# Side-chain edits to a minibinder against an Aha1-like domain

Recognising a protein surface that mixes prolines, aromatic rings and charged side chains poses a chemical problem: a binder has to cover nonpolar patches without stranding the polar groups around them. The target here was the Activator of Hsp90 ATPase homologue 1/2-like C-terminal domain-containing protein, and the starting design was a helical minibinder of 94 residues. All structures and changes in binding described below were computational predictions, not experimental observations.

Target sequence: MSTERAEPVWGFARSLVIKAAIAEVWEHLADPARLSRWWCPPPTVQIDFEPRAGSHYEERYNDDSYDYVLTGEITAVDELRHLVIRRRTNGRFGPTDRIEIVLEPHGRDTKVSITHTFADIPVDRRGEARDFFSDGWDFSLELLRRNVLKSR

Starting design: MSELAEILEELVERLRRRLREAVRNASPSPSSDEIYDALSREFFEIQREMDEALERRKKRSGPLTEEEQREAYRAQDALERALWAALREVLRAE

This is the structural model for those sequences.
Amino acid sequence: MSTERAEPVWGFARSLVIKAAIAEVWEHLADPARLSRWWCPPPTVQIDFEPRAGSHYEERYNDDSYDYVLTGEITAVDELRHLVIRRRTNGRFGPTDRIEIVLEPHGRDTKVSITHTFADIPVDRRGEARDFFSDGWDFSLELLRRNVLKSR
Amino acid sequence: MSELAEILEELVERLRRRLREAVRNASPSPSSDEIYDALSREFFEIQREMDEALERRKKRSGPLTEEEQREAYRAQDALERALWAALREVLRAE
């Protein structure tokens, strides 16, 4: 019989209600240029991907003298509902992370939920990650809200 | 405080000064994109200098010690938080 072992996965979630239709919010997720205007943590210089499962994903920070690139893959796309990104990171909080974005109706508005999880994050780094990314996602979600409402 | 930490702290304080000046010089009603771009530009200039300082240190003395790595992470977080605070201040005033 095969032996299964659960991988340790740690993370947290953030959410915000935006007073806009889901389609209006989705445009700021599925379009890399618009995603880059709020993505956590700001600032993000450039994001590239196609909005389909299996697409290569890149985040590029610093455009002149520094070629740091976070690479990854779009692992799921359900139009108007769901976007999942898996990234290879710099190792500070483990080798990879996963960002899952879910859009849900909230009356006529949209609830945006972000779940950020880290593979193999050392226990002594979890508090640091939680502190940093909680603040970062809270701010990024406020930027998303502003960008969506402004583009109406 | 290590020599690296002193350099990194100076860069963080320099970013704070540049962000205060950029906020002061912003037009009375800049767009969110204009402010985001202006403050991000200040951030990336300092980020570049920080990365260069880290590379010079590594070339001079090899990999960062565990303590130096923690100092570098702390400085990086401080740069990010300085940017967020400046953006929050300007965007909230709108």

The binder's second and third helices faced a site formed by the target's P41–P43 loop, the helical stretch around target F132 and F139, and flanking arginines including target R37, R92 and R146. Each round edited the running best, initially the starting design, and was compared with it.

## Round 1: F44->A + D77->N

The model estimated that F44->A + D77->N left binding essentially unchanged, so the starting design remained the running best. In the second helix, binder F44 had rested against target P43 and V45, whereas alanine made no stable contact. In the third, binder D77 had formed a salt bridge with target R92 while lying near the like charge of target E128. Asparagine hydrogen-bonded to both and stayed against target F132.

The binder also shifted, losing its salt bridges to target R37 and gaining one between binder E80 and target R92. Gains and losses may have cancelled, so neither edit could be called neutral by itself.

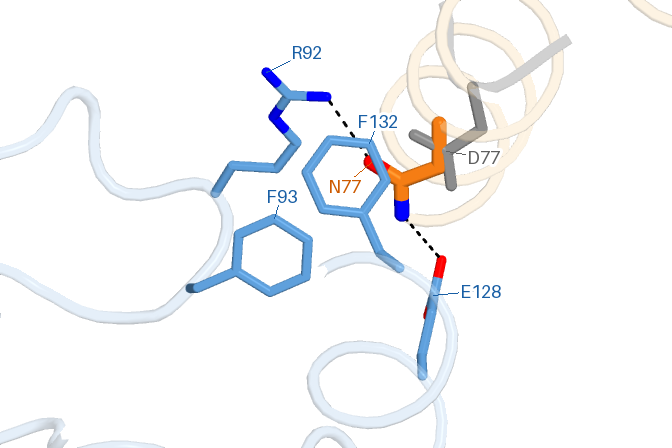
Binder D77->N with target R92, F93, E128 and F132, showing the old side chain in gray, the new one in orange and target residues in blue. In every panel, a dashed line is a polar contact in that particular model; the discussion ignores those that don't recur across predictions.

## Round 2: D51->N + W84->F

After D51->N + W84->F, the binder was predicted to bind far more loosely, and the pair was discarded. Binder position 51, in the second helix, touched target Y66 as either residue. Binder W84, in the third, had lain among target P41, P42, F132, D135, G136 and F139 and hydrogen-bonded to the backbone of P42. Phenylalanine, smaller and without the indole NH, kept only the contact with G136. Binder R81 and L83 also lost packing against the target. The contacts implicated W84->F, although this round did not isolate it.

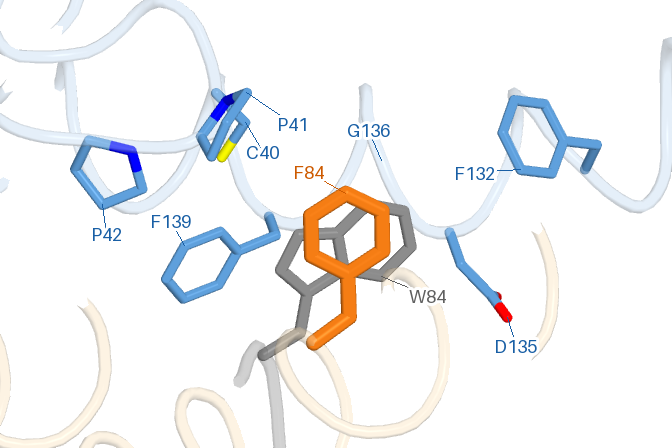
Binder W84->F with target C40, P41, P42, F132, D135, G136 and F139.

## Round 3: R74->S

With R74->S, the modelled binder held the target about as tightly as the running best did, and the edit was not kept. Neither arginine nor serine at this third-helix position made a lasting contact with the target, which probably explains why the lost length and charge mattered little.

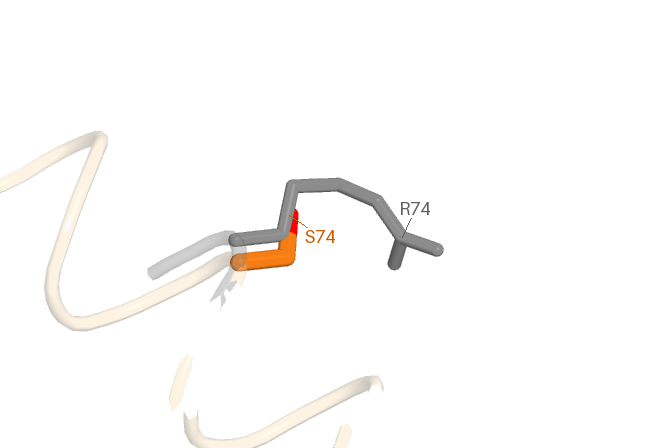
Binder R74->S, with no target residue near enough to be drawn.

## Round 4: R74->S + W84->F

Were R74->S + W84->F adopted, the target would be expected to be held far more weakly, so the running best stood. The variant could not be placed reliably on the target, leaving its contacts unknown. Because R74->S alone had made little difference, the likelier cause was the loss of binder W84, which had bridged the target's proline loop and the neighbouring helix.

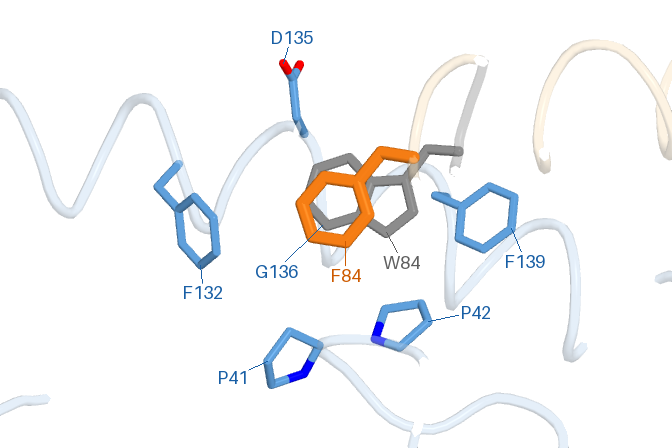
Binder W84->F with target P41, P42, F132, D135, G136 and F139.

## Round 5: R92->K

The R92->K variant's affinity was estimated to be close to that of the running best, and it was not carried forward. Binder R92, near the end of the third helix, had no persistent partner on the target. Lysine preserved the charge and likewise found none. Binder S40 lost its contact with target P43, at no evident cost.

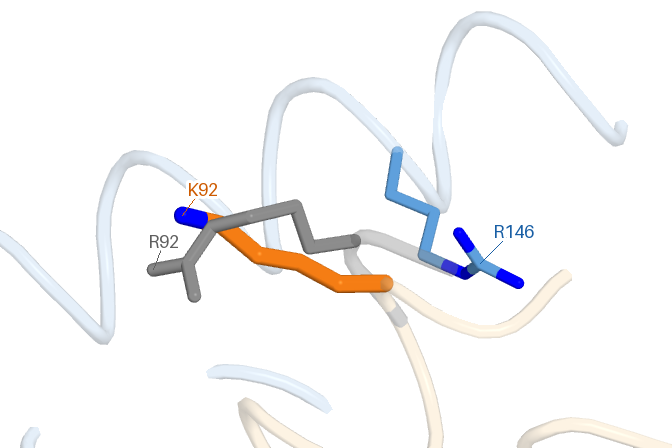
Binder R92->K with target R146.

## Round 6: Y36->L

The model estimated that Y36->L had little effect on binding, and the tyrosine was retained. From the second helix, binder Y36 had lain against target R37, P42, P43 and L143, whereas leucine only grazed target R146. The contacts did not explain this tolerance, and they showed that a well-connected residue need not be an essential one.

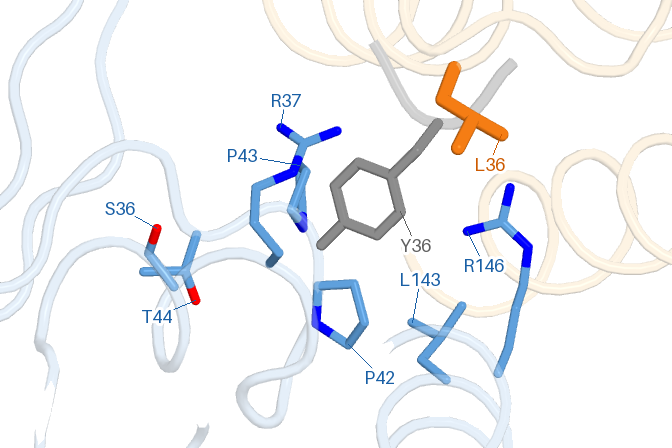
Binder Y36->L with target S36, R37, P42, P43, T44, L143 and R146.

## Round 7: R70->Y + W84->F

After R70->Y + W84->F, predicted binding was much looser, and neither edit was kept. No dependable arrangement of the complex emerged. Binder R70, early in the third helix, had had no stable target contact to lose, whereas binder W84 had supplied extensive packing and a backbone hydrogen bond. The recurrence of W84->F pointed to it, although an effect of the tyrosine could not be excluded.

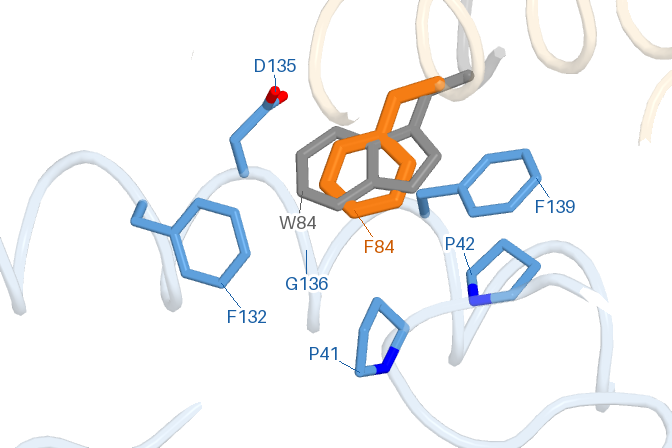
Binder W84->F beside target P41, P42, F132, D135, G136 and F139.

## Round 8: Q47->H + Y73->M

With Q47->H + Y73->M, the binder was computed to hold the target far more loosely than the running best did, and both edits were dropped. Binder Q47, in the second helix, had not engaged the target, while histidine touched and hydrogen-bonded to target Y66. In the third helix, methionine lay against target R92, as binder Y73 had. Elsewhere, binder R81 lost its packing against target D135.

These changes did not account for so large a decline. An aromatic ring may suit the arginine's flat, charged group better than methionine does, but the two edits were not separated.

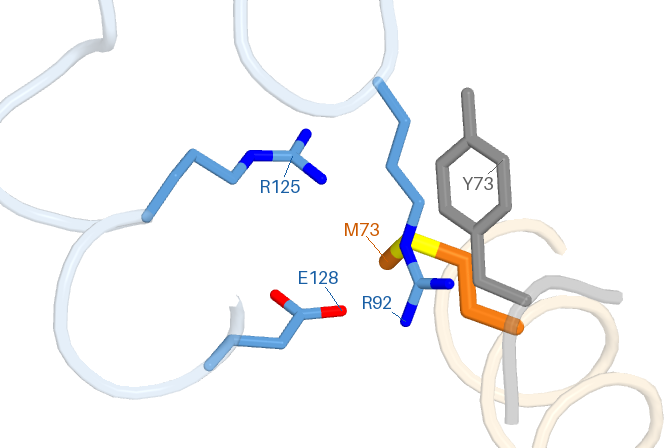
Binder Y73->M with target R92, R125 and E128.

## Round 9: L91->H

Were L91->H adopted, the target would be held more tightly, according to the prediction, and this variant became the running best. Near the end of the third helix, binder L91 had made only packing contact with target R146. Histidine kept that contact and added a hydrogen bond to the same arginine. An uncharged imidazole offers both a flat face and an acceptor nitrogen, which plausibly suited this charged edge of the site. Binder E80 also gained contact with target P41.

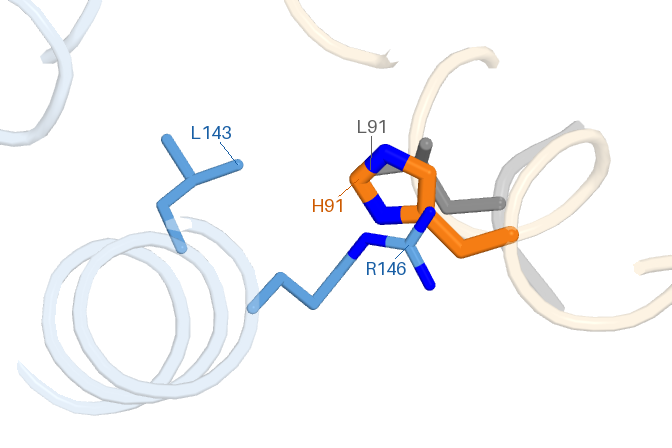
Binder L91->H with target L143 and R146.

## Round 10: D37->P + R88->Y

The D37->P + R88->Y variant's affinity was estimated to be far lower than that of the running best, which therefore stood. Proline removed the salt bridge from binder D37 to target R37 and, lacking a backbone NH, may have distorted the second helix. In the third helix, tyrosine kept binder R88's contact with target F139 but not its salt bridge to target E142.

The binder shifted, with its F43 and S40 leaving target P43 and its Y36 leaving target R37. New contacts with target S65, Y66 and R92 evidently did not compensate. Either edit could have been responsible.

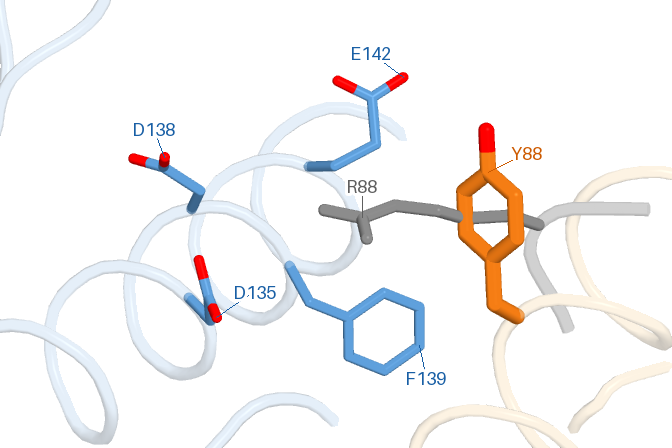
Binder R88->Y with target D135, D138, F139 and E142.

## Round 11: D37->N + E55->L

The model estimated that D37->N + E55->L greatly diminished binding, and the pair was rejected. Asparagine only brushed target R37, with which binder D37 had formed a salt bridge. Further along the second helix, neither binder E55 nor its leucine replacement engaged the target. Together with round 10, this suggested a preference for negative charge at binder position 37. However, neither replacement was made alone, and round 1 had lost the same bridge without a net penalty.

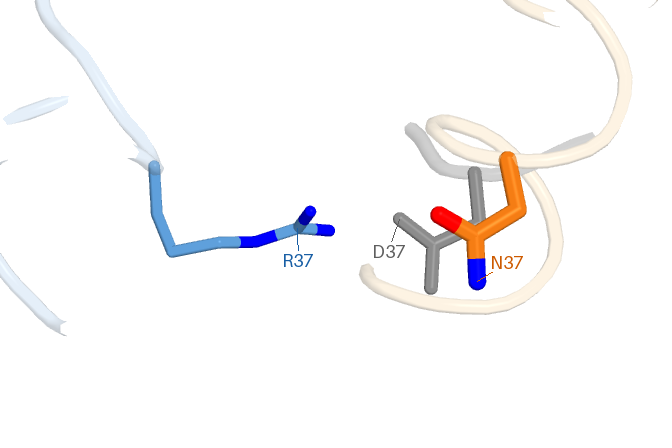
Binder D37->N with target R37.

## Round 12: W84->F

After W84->F alone, the binder was expected to bind far more loosely, so tryptophan stayed. The variant had no reliable bound position. This round isolated the edit common to rounds 2, 4 and 7 and showed that it sufficed for a large predicted loss. Aromatic character was apparently not enough: the site seemed to need the larger indole ring, its hydrogen bond to the backbone of target P42, or both.

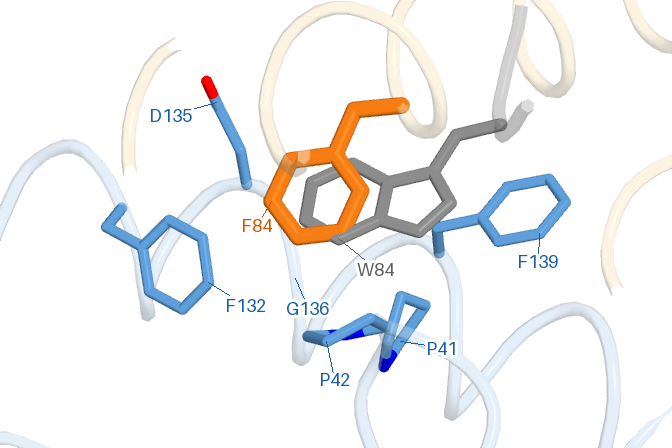
Binder W84->F among target P41, P42, F132, D135, G136 and F139.

## Round 13: R70->Y + E80->F

With R70->Y + E80->F, the modelled binder held the target more tightly than the running best did, and it became the new running best. Tyrosine made only glancing contact with target R125 and E128, where binder R70 had made no stable contact. Binder E80, a helical turn from W84, had placed a charged side chain against target P41 and F132. Phenylalanine retained these contacts and extended them to target P42 and P43, while binder H91 gained contact with target F139.

Aromatic rings stack well against prolines and avoid the cost of burying a carboxylate. E80->F was thus the more plausible contributor, although it was not tested alone.

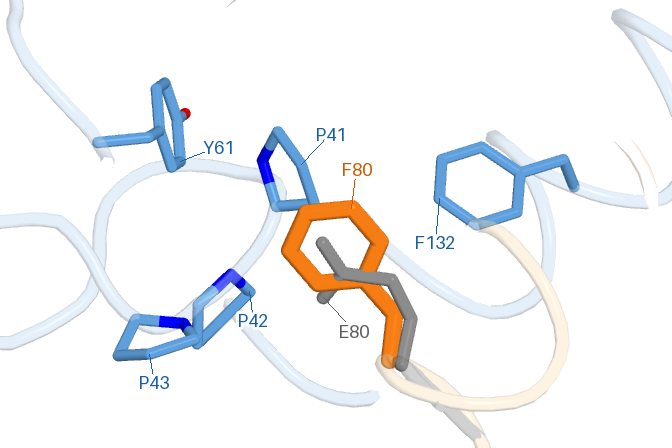
Binder E80->F with target P41, P42, P43, Y61 and F132.

## Round 14: S40->F + L87->G

Were S40->F + L87->G adopted, the target would be expected to be held more weakly, so neither was carried forward. Phenylalanine kept binder S40's contact with target P43 and also reached target F139. Glycine all but lost the contact that binder L87 had made with F139, and may have destabilised the third helix. Binder Y36 exchanged target R37 and P43 for L143 and R146, binder D33 lost its salt bridge to R37, and binder H91 came against target E142. Crowding by the new ring and removal of the leucine were both possible causes.

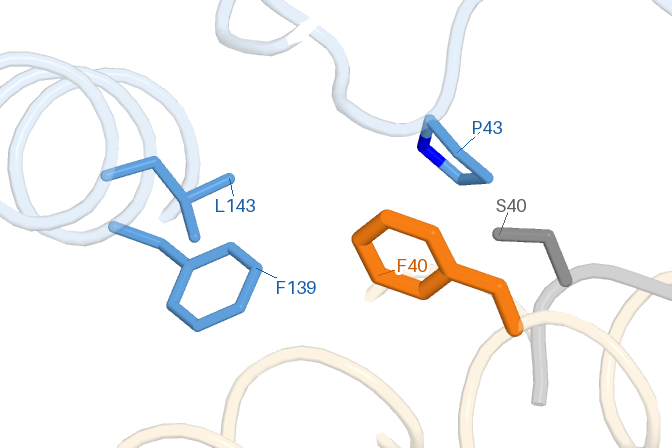
Binder S40->F with target P43, F139 and L143.

## Round 15: S40->V + W84->M

The S40->V + W84->M variant's affinity was estimated to be far below that of the running best, and it was discarded. Its placement on the target was too uncertain for contacts to be assigned. Methionine, like phenylalanine, could supply neither the breadth of binder W84 nor its hydrogen bond to target P42, which probably explained the result. Valine, replacing the serine beside target P43, could not be judged separately.

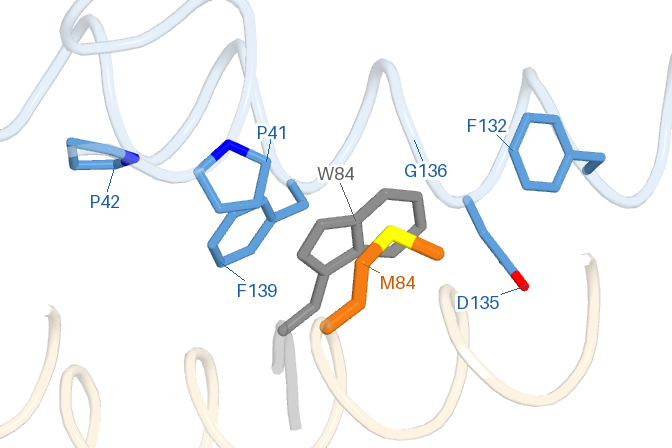
Binder W84->M with target P41, P42, F132, D135, G136 and F139.

## Round 16: F44->A + R48->K

The model estimated that F44->A + R48->K sharply diminished binding, and the running best stood. Binder F44 had by then been lying against target P43, V45, Y61 and N62, and alanine engaged none of them. Neither binder R48 nor its lysine replacement made a stable contact. At the far end of the interface, binder H91 left target F139 and binder E94 lost its salt bridge to target R146.

F44->A had been tolerated in round 1, but with a different partner edit and a shifted binder. The ring may have mattered more here, where its contacts were broader, although R48->K could also have contributed.

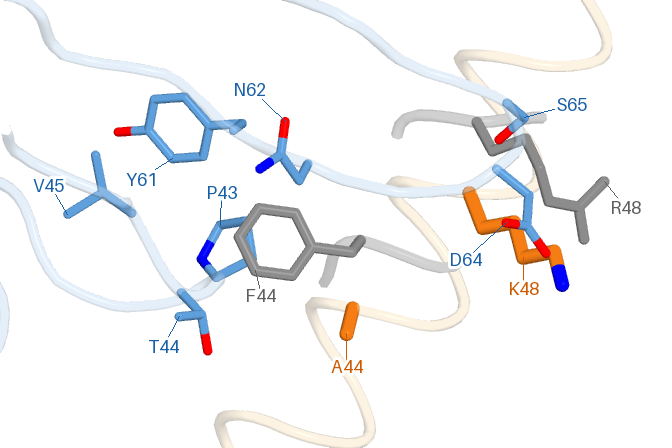
Binder F44->A + R48->K with target P43, T44, V45, Y61, N62, D64 and S65.

## The final design

The best design overall came from round 13 and carried R70->Y + E80->F + L91->H. It was predicted to bind more tightly than the starting design, and its interface was modelled with confidence.

Final design: MSELAEILEELVERLRRRLREAVRNASPSPSSDEIYDALSREFFEIQREMDEALERRKKRSGPLTEEEQYEAYRAQDALFRALWAALREVHRAE

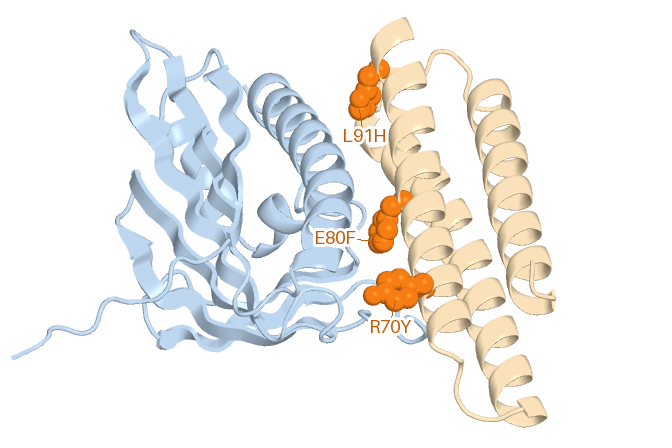
The whole final complex, with the target in pale blue, the binder in pale orange and side chains that differ from the start as orange spheres.

## What the predictions favored at this site

Above all, the predictions favored tryptophan at binder position 84, lying between the target's proline loop and its F132–F139 stretch and hydrogen-bonding to the backbone of target P42. Histidine at binder position 91, against target R146, was the only edit to improve predicted binding by itself. Phenylalanine at binder position 80, covering target P41–P43 and F132, was favored in combination with binder Y70.

Evidence from paired edits gave more tentative support to aromatic rings at binder positions 44 and 73, leucine at 87 against target F139, an acid at 37 facing target R37, and arginine at 88 facing target E142. Binder positions 36, 74 and 92 tolerated the replacements tried.

The clearest thing to avoid was a smaller side chain at binder position 84. Variants that put proline or glycine into the interface helices, or removed the charge at binder position 37, were also disfavored. Overall, the predictions favored aromatic cover over the target's prolines and phenylalanines, bordered by polar partners for its charged side chains.